A walk-through of nanobody designs against YmgB/AriR

The target is the biofilm development protein YmgB/AriR, from unclassified Enterobacter.

Target sequence, numbered from its first residue: MENNAALPSHSYQNHLYALEAEKQIISDITRELRKIKSFVTNKDIILALIHCIEQEKDALRNDIYRRALEQVVQRTPDDI

Starting nanobody (the binder), numbered sequentially from its first residue rather than by an antibody scheme: QVQLQESGGGLVQAGGSLRLSCAGSGRTSNSDFRAWFRQAPGKEREFVSSIVLDDGSTVYRDSVKGRFTIARDNAANAVYLQMNSLKPEDTAVYYCAAMDFDLDRKYWGQGTQVTVSS

Co-folded model of the target and the binder:
């Protein structure tokens, strides 16, 4: 658990980047995967995001990756 | 079609522990992705933790790291959430979710209530 999560003035700048960054991360991951695969699936993206989460040491960037993972999971259609 | 059944919720004092279980039935696959979400009254459902059944890779929401542990039992088609050092803010209905990567579909359980009193 990160005990130094937010500095007030820096959080405004990081918040703006975070609102766009998770979409950009998903797009970047998809583009990189298309270099080696003809079709990129939600499974591919989720596994790539999990790898990023495991490797990222910066707490803010790690949180953005986790938010991106949540977005991919939630956008997956519910079965009836 | 995957069906999910949560159990193990209840009332516990702050600092206490609970173990949630999520048993799956129907279609089974060792490559499935399982996750726990929770929803407090008046709030949006939020991610708690996930595990890839194939290789055991896990993800945790930052606020639960070090307190919650997700585990799998692939032979039983089940996942567990060990919740330690519980806080009142952990109070929520906890939902198990599974993703079927072949169909690109997501399934939810019915939820189990966890209430942490101060």
């Amino acid at each position: 658990m990160e005990n130094n999560a937010a500095l007030p003035s820096h959080s405004y700048q990081n918040h703006l980047y975070a609102l766009e960054a998770e979409k950009q991360i998903i797009s970047d991951i998809t583009r990189e995967l298309r270099k080696i695969k003809s079709f990129v699936t939600n499974k591919d993206i989720i596994l790539a995001l999990i790898h990023c989460i495991e490797q990222e040491k910066d707490a803010l960037r790690n949180d953005i990756y986790r938010r991106a993972l949540e977005q991919v999971v939630q956008r997956t259609p519910d079965d009836i | 079609q995957v069906q999910l059944q949560e159990s193990g919720g209840g009332l516990v004092q702050a600092g206490g522990s609970l173990r949630l279980s999520c048993a799956g039935s129907g279609r089974t696959s060792n490559s499935d992705f399982r996750a726990w979400f929770r929803q407090a009254p008046g709030k949006e459902r939020e991610f708690v933790s996930s595990i890839v059944l194939d290789d055991g890779s896990t993800v945790y929401r930052d606020s639960v790291k070090g307190r919650f542990t997700i585990a799998r039992d692939n032979a039983a088609n089940a996942v567990y959430l060990q919740m330690n050092s519980l806080k009142p803010e952990d109070t929520a209905v906890y939902y198990c979710a599974a993703m079927d990567f072949d169909l690109d579909r997501k399934y939810w359980g019915q939820g189990t209530q966890v209430t942490v009193s101060s």

Every structure and every binding effect described here was computed, not measured, and any of them could be wrong.

1. Summary for Arg105→Val with Lys106→Asn: a large predicted setback, so the starting design remained the running best. Both residues sit in the binder's CDR3 loop, against the loop near the target's C-terminal end. Arg105 had packed against the target's Pro77 and Asp79. Lys106 had done more: its side chain formed a salt bridge with Asp78 and hydrogen bonds to the backbone of Val73, Gln74 and Thr76, while its own backbone bonded to that of Pro77 and Asp79. The model could not place the variant with confidence, so its new contacts are unknown. One likely reason is charge: valine and asparagine carry none, and this stretch of the target is acidic. The two substitutions cannot be judged separately.

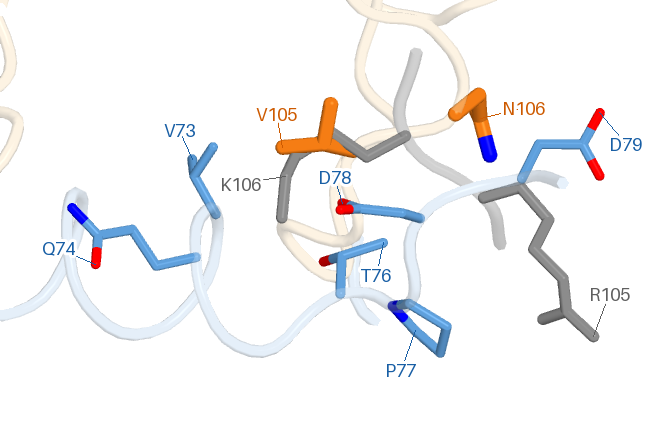
Close-up of Arg105→Val and Lys106→Asn, with the old side chains in gray, the new ones in orange and target residues including Val73, Gln74, Asp78 and Asp79 in blue; the variant is laid onto the earlier design's pose. In every panel, a dashed line is a polar contact in that particular model; the text counts only contacts that most of the models share.

2. Relative to the running best, the trio Phe33→Pro, Arg105→Lys and Lys106→Thr was predicted to weaken the association with the target severely, and it was dropped. Phe33, in CDR1, had packed on the target's Ile46, Ile50 and Val73, a greasy patch on its helices. Arg105 and Lys106 had held the acidic loop as before. Again the variant had no reliable predicted placement. Lysine keeps the positive charge at 105, but proline is smaller than phenylalanine and not aromatic, and threonine cannot form lysine's salt bridge with Asp78. Either loss may have contributed, and this step does not say which mattered more.

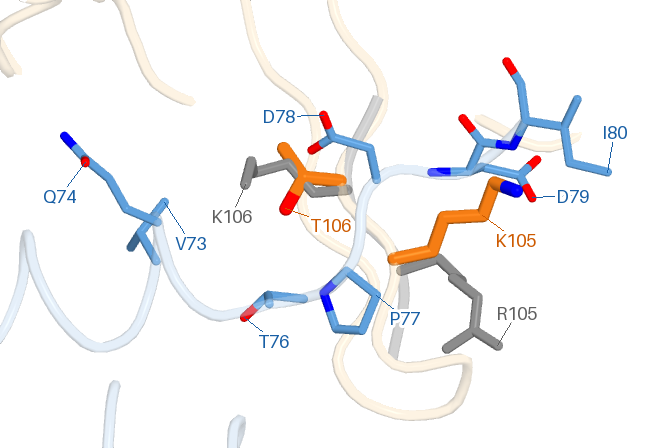
Close-up of Arg105→Lys and Lys106→Thr near the target's Val73, Gln74, Pro77, Asp78 and Asp79, with the variant laid onto the earlier design's pose.

3. Binding was evaluated for Phe101→Tyr, Asp104→Ile and Arg105→Asp, a combination predicted to hurt it badly; none was kept. All three positions are in CDR3. Phe101 had packed on the target's Lys43 and Ile46, Asp104 had packed on and hydrogen-bonded to Asn42, and Arg105 had rested against Pro77 and Asp79. With no trustworthy pose for the variant, the replacements can be judged only by their chemistry. Isoleucine has no side-chain group to hydrogen-bond with Asn42, and an aspartate at 105 would bring negative charge towards the target's Asp79. Those are plausible causes, but the three effects remain tangled.

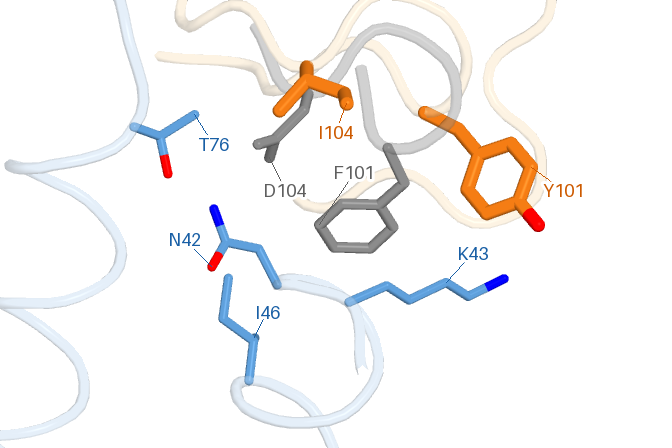
Close-up of Phe101→Tyr and Asp104→Ile near the target's Asn42, Lys43, Ile46 and Thr76, with the variant laid onto the earlier design's pose.

4. Ser57→Tyr, Phe101→Glu and Asp104→Asn were annotated together as probably a much worse binder, and the starting design stayed in place. Ser57, in CDR2, had made only marginal contact with the target's Ile50 and Glu54. Phe101 had covered Lys43 and Ile46, and Asp104 had bonded to Asn42. The predicted pose was too uncertain to show what replaced these contacts. Glutamate could in principle attract Lys43, but it is a poor partner for the greasy Ile46, which may be part of the problem. Blame cannot be divided among the three.

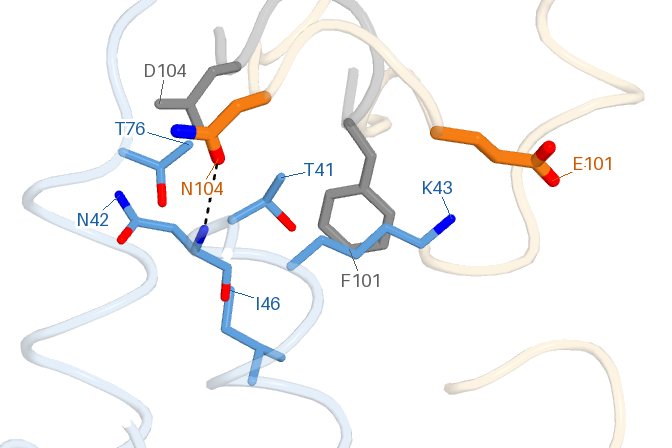
Close-up of Phe101→Glu and Asp104→Asn near the target's Asn42, Lys43 and Ile46.

5. Summary for Phe33→Trp: a predicted setback, not carried forward. Phe33 had touched the target's Ile46, Ile50 and Val73; Trp33 kept only Val73. Neighbours shifted too. The binder's Phe37 lost its packing on Gln74, Phe101 lost Ile46, and Asp104 lost its hydrogen bond to Asn42. Tryptophan is still aromatic and greasy, so its larger size is the likelier trouble: it may not fit the space that phenylalanine filled. As a single substitution, this is a clean comparison.

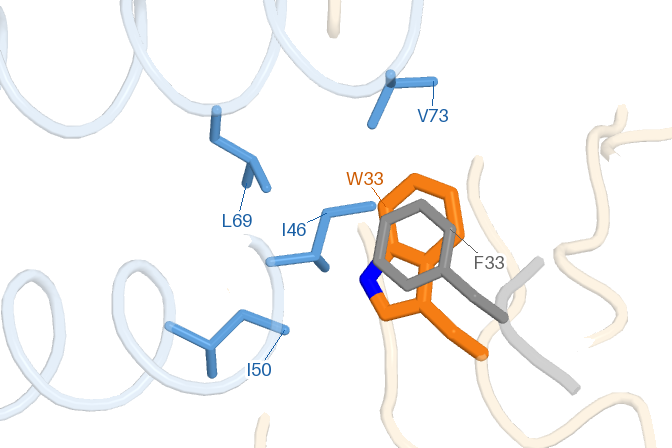
Close-up of Phe33→Trp near the target's Ile46, Ile50, Leu69 and Val73.

6. Relative to the running best, Phe101→Met was predicted to weaken the association with the target, and phenylalanine was retained. Met101 still packed on the target's Lys43 but no longer on Ile46. Elsewhere, the binder's Val52 let go of Leu47 and Asp62 lost its packing on Arg66, while the side chain of Asp104 gained a hydrogen bond to the backbone of Asn42. Methionine is greasy but lacks a flat aromatic ring, which may be why it covered this spot less well.

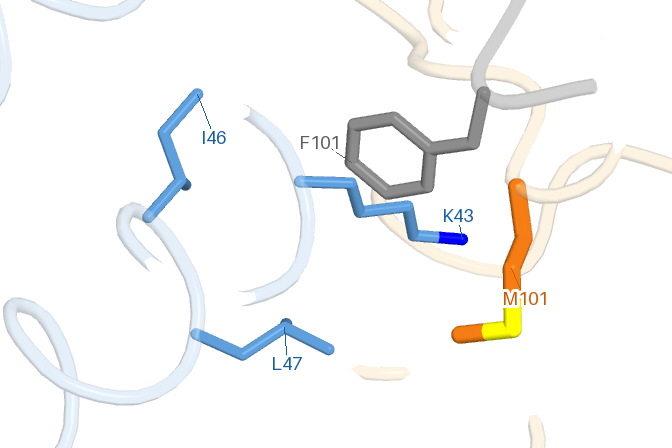
Close-up of Phe101→Met near the target's Lys43, Ile46 and Leu47.

7. Binding was evaluated for Asp55→Ser with Asp104→Asn, a pair predicted to help it. Both substitutions were carried forward, making a new running best. Position 55, in CDR2, had no steady contact with the target before or after. At 104, asparagine kept both the packing on the target's Asn42 and the hydrogen bond to it. The one listed change elsewhere was a loss, Val59's packing on Ile50. The contacts therefore do not explain the gain, and the pair must share the credit.

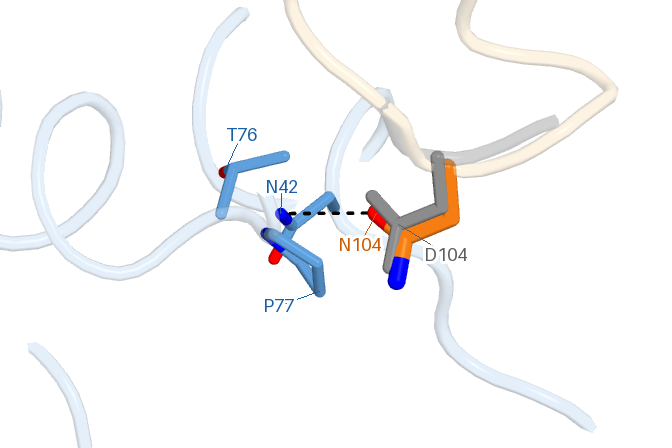
Close-up of Asp104→Asn near the target's Asn42, Thr76 and Pro77.

8. Met99→Ile was annotated as probably a better binder, and it joined the running best. This CDR3 residue had packed on the target's Ile46, Val73 and Thr76; as isoleucine it kept Val73 and Thr76 but gave up Ile46. The binder's Val59 regained Ile50, while Asp32 lost a salt bridge with Lys43. Isoleucine is as greasy as methionine but more rigid, which may suit this position. The contact changes point both ways, so that reason is tentative, although the predicted gain belongs to this substitution alone.

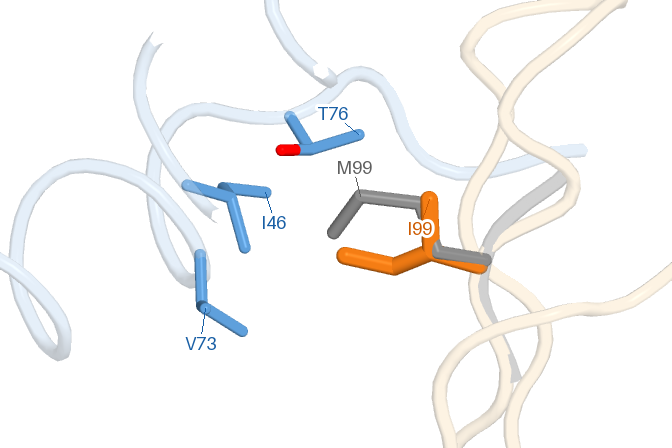
Close-up of Met99→Ile near the target's Ile46, Val73 and Thr76.

9. Summary for Asn104→Asp: a neutral change by prediction, so asparagine stayed. This substitution restored the starting residue at 104 within the improved design. Aspartate packed on the target's Asn42 and hydrogen-bonded to it, just as asparagine had. Both side chains are small and polar, which fits their similar result. It also hints that Asp55→Ser may have mattered more in step 7, though the design had changed in between.

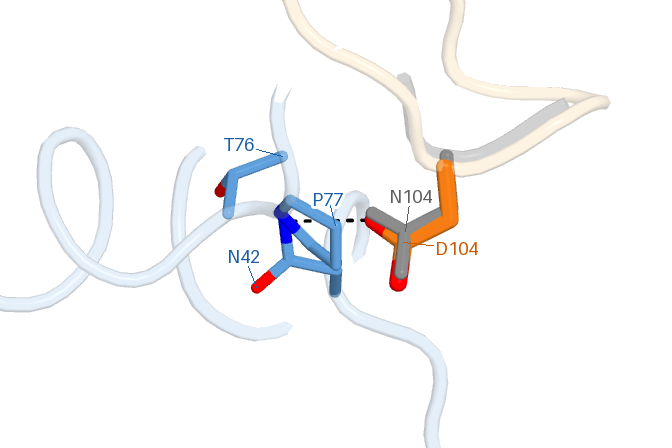
Close-up of Asn104→Asp near the target's Asn42, Thr76 and Pro77.

10. Relative to the running best, the trio Arg34→Met, Ser57→Arg and Leu103→Arg was predicted to strengthen the association with the target, and all three were carried forward. Only position 57 touched the target. Ser57 had by now formed a hydrogen bond to Glu54; Arg57 replaced it with a salt bridge to the same residue and also packed on Ile50. Arginine's positive charge and longer reach suit an acidic partner beside a greasy one. Positions 34 and 103 had no steady target contact before or after, yet their share in the gain cannot be excluded.

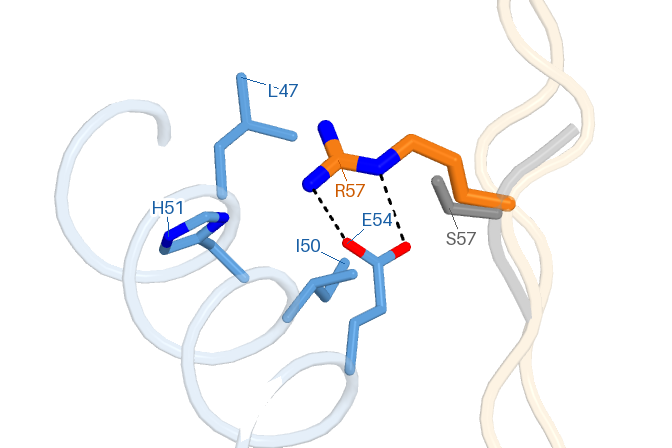
Close-up of Ser57→Arg near the target's Leu47, Ile50, His51 and Glu54.

11. Binding was evaluated for Ser29→Phe, which was predicted neither to help nor to hurt it; serine was kept. Position 29 lies in CDR1 and had no steady contact with the target, whether as serine or as phenylalanine. A large greasy side chain can do little for an interface it does not reach, which probably accounts for the flat result.

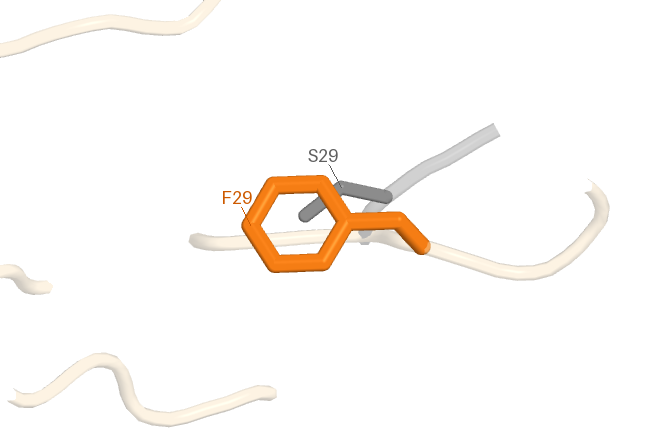
Close-up of Ser29→Phe, with no target residue close enough to be drawn.

12. Val52→Lys, Arg105→Tyr and Tyr107→Leu were annotated together as probably a much worse binder, and none was adopted. In CDR2, Val52 had packed on the target's Leu47. In CDR3, Arg105 had packed on Pro77 and Asp79, and Tyr107 on Asp79. The model offered no dependable placement for the variant. Putting a charged lysine against greasy Leu47 and removing arginine's charge near Asp79 are both chemically unfavourable, but their separate costs are unknown.

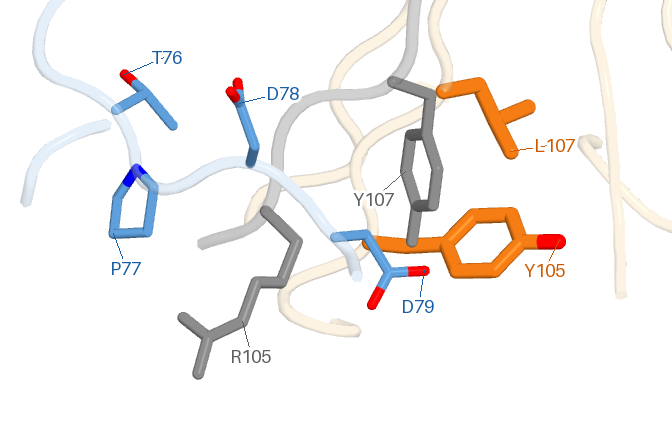
Close-up of Arg105→Tyr and Tyr107→Leu near the target's Thr76, Pro77, Asp78 and Asp79, with the variant laid onto the earlier design's pose.

13. Summary for Phe101→Thr with Tyr107→Phe: a large predicted setback, and the running best was unchanged. Thr101 kept contact with the target's Lys43 but lost Ile46, while Phe107 still packed on Asp79, as tyrosine had. The binder's Asp32 gained a salt bridge with Lys43, and Asn104 lost its packing on Asn42. Threonine is smaller and more polar than phenylalanine, so position 101 is the likelier source of the loss, though the pair was not separated.

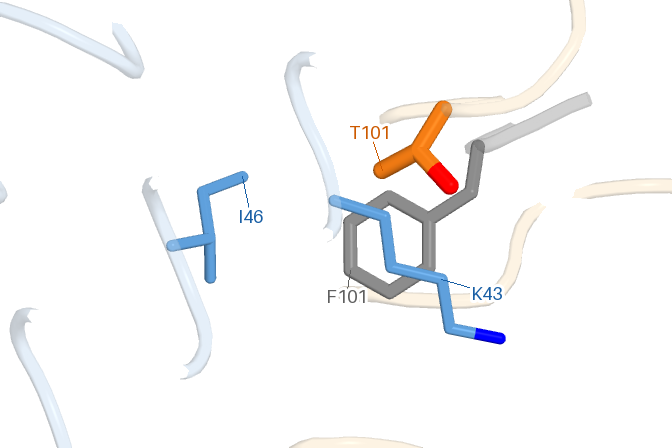
Close-up of Phe101→Thr near the target's Lys43 and Ile46.

14. Relative to the running best, Ser29→Phe with Ser31→Val was predicted not to alter the association with the target, and neither was kept. Both positions are in CDR1, and neither had steady target contact before or after. Adding greasy surface here seems to have had nothing to act on, in keeping with the result for Ser29→Phe alone.

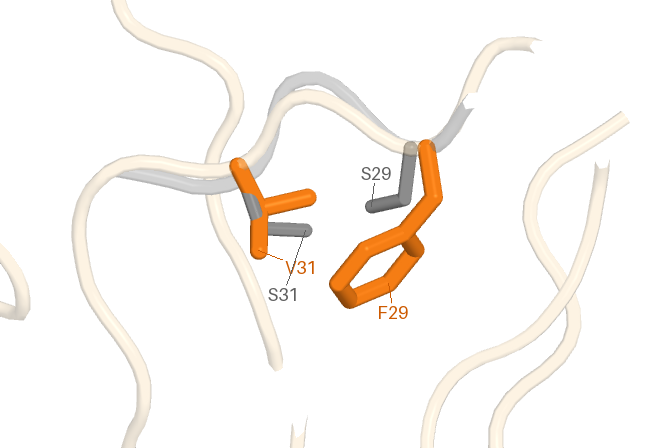
Close-up of Ser29→Phe and Ser31→Val, with no target residue close enough to be drawn.

15. Binding was evaluated for Asn30→Ser with Tyr107→Ala, which was predicted neither to help nor to hurt it, so both original residues stayed. Asn30, in CDR1, did not steadily touch the target, and nor did its replacement. Tyr107 had packed on the target's Asp79, and alanine gave that contact up. Since the prediction barely moved, the contact was probably worth little, unless the other substitution masked a cost.

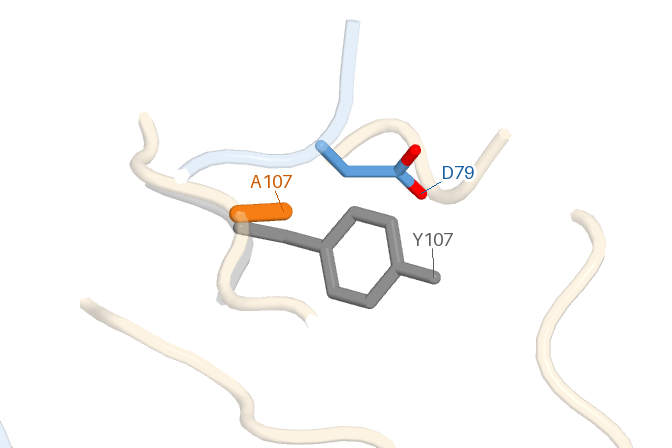
Close-up of Tyr107→Ala near the target's Asp79.

16. Phe33→Ser, Ser50→Phe and Arg105→Gly were annotated together as probably a worse binder, and all three were left out. Ser33 lost the packing on the target's Ile46 and Val73. Phe50, in CDR2, picked up those two residues along with Leu69, while Gly105 only grazed the loop that arginine had packed against. Around them, Phe47 gained Leu69, Phe101 gained Asn42 and Asn104 gained Pro77, but Val52 lost Leu47 and Asn104 lost both its contacts with Asn42. The new aromatic residue evidently did not make up for everything lost; glycine, having no side chain to speak of, may be one reason.

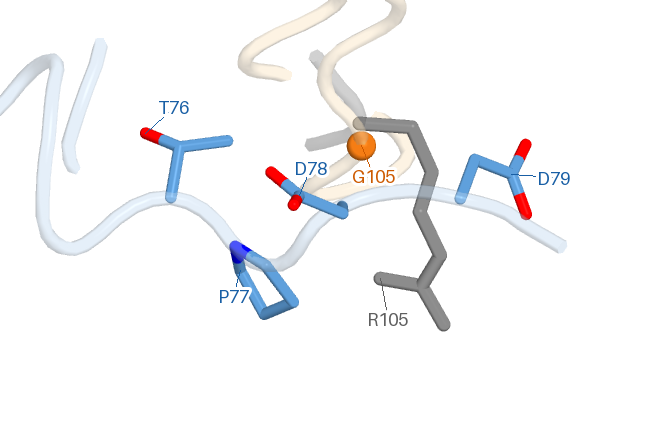
Close-up of Arg105→Gly near the target's Thr76, Pro77, Asp78 and Asp79.

17. Summary for Asn30→Ser: a neutral change by prediction, and asparagine stayed. Neither residue had steady contact with the target, and swapping one small polar side chain for another out of reach probably matters little. The result also makes it less likely that this substitution had masked a cost of Tyr107→Ala in step 15.

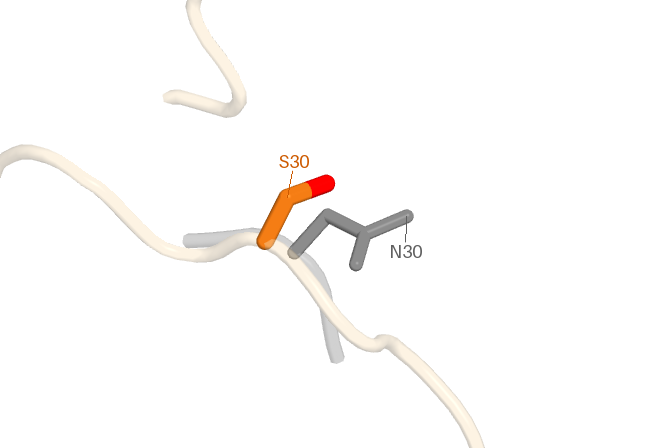
Close-up of Asn30→Ser, with no target residue close enough to be drawn.

18. Relative to the running best, Asn104→Pro was predicted to weaken the association with the target, and it was rejected. Pro104 still packed on the target's Asn42 but lost the hydrogen bond. Proline's side chain has no polar group to make one, which is the likely reason. Aspartate, which kept the bond in step 9, had cost nothing noticeable.

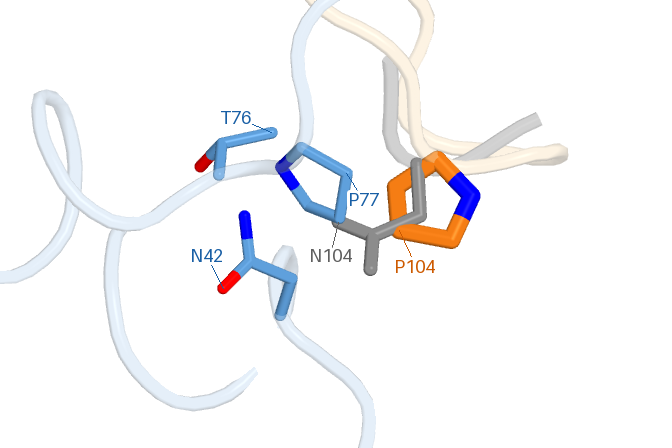
Close-up of Asn104→Pro near the target's Asn42, Thr76 and Pro77.

19. Binding was evaluated for Phe101→Asp, Arg105→Glu and Tyr107→His, a trio predicted to hurt it badly; none was kept. Asp101 formed a salt bridge with the target's Lys43 but lost Ile46. Glu105 held on to Asp79 but not Pro77, and His107 added a hydrogen bond to Asp79. The binder's Asp32 also gained packing and a salt bridge with Lys43, Phe37 lost Gln74, and the bond from Asn104 moved from the side chain of Asn42 to its backbone. New polar contacts did not rescue the design. Placing negative Glu105 beside Asp79 is a plausible cause, but the trio cannot be untangled.

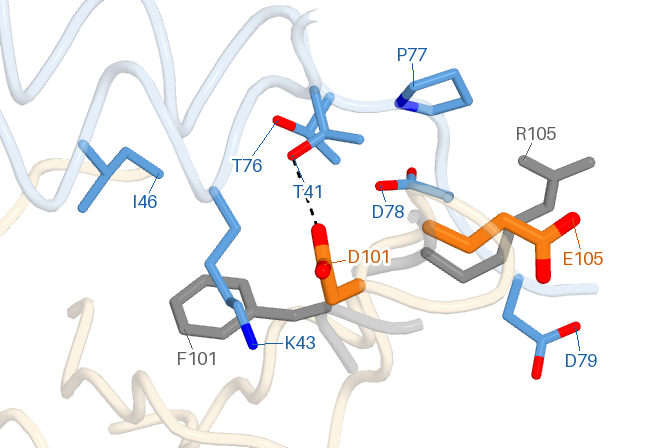
Close-up of Phe101→Asp and Arg105→Glu near the target's Lys43, Ile46, Pro77, Asp78 and Asp79.

The overall best was the design reached in step 10, predicted to bind much better than the starting one. It carries six substitutions: Arg34→Met, Asp55→Ser, Ser57→Arg, Met99→Ile, Leu103→Arg and Asp104→Asn.

Final nanobody: QVQLQESGGGLVQAGGSLRLSCAGSGRTSNSDFMAWFRQAPGKEREFVSSIVLDSGRTVYRDSVKGRFTIARDNAANAVYLQMNSLKPEDTAVYYCAAIDFDRNRKYWGQGTQVTVSS

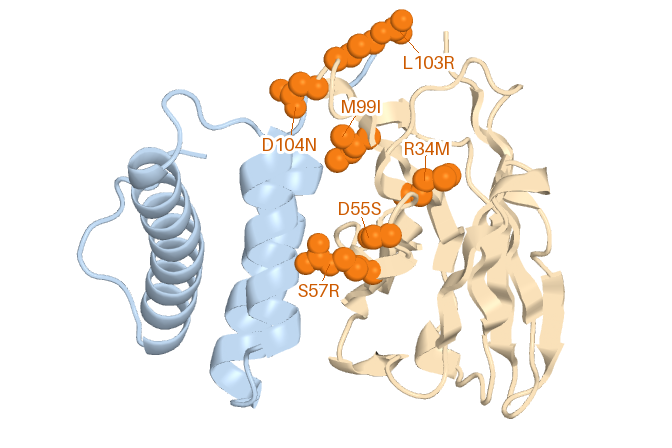
The whole final complex, with the target in pale blue, the binder in pale orange and the side chains that differ from the start as orange spheres.

What this target wants from a binder, as far as the predictions go, is a greasy centre with polar and positive contacts around it. At the centre, they favor phenylalanine at 33 and 101, facing the target's Ile46 and its neighbours. Tryptophan at 33 and methionine at 101 each looked worse alone, and every other replacement there fared worse in combination. Isoleucine at 99 was favored over methionine, and valine at 52 suits Leu47, though its only replacement, lysine, was tried alongside others.

Towards the edges, position 104 favors a small polar residue that can hydrogen-bond to Asn42: asparagine and aspartate looked equivalent, and proline worse. Arginine at 57 pairs well with Glu54, although its benefit was never separated from that of two other substitutions. Near Asp78 and Asp79, the predictions favor keeping Arg105 and Lys106. Every design that replaced either one scored worse, but always with other changes present, so the cost of each is uncertain. Acidic residues at 105 look especially unwise on charge grounds.

Tyr107 appears dispensable, and changes at 29, 30 and 31, out of the target's reach, made no noticeable difference. The predictions advise against trading the greasy contact with Ile46 for a charge aimed at Lys43, and against oversized or polar residues at 33.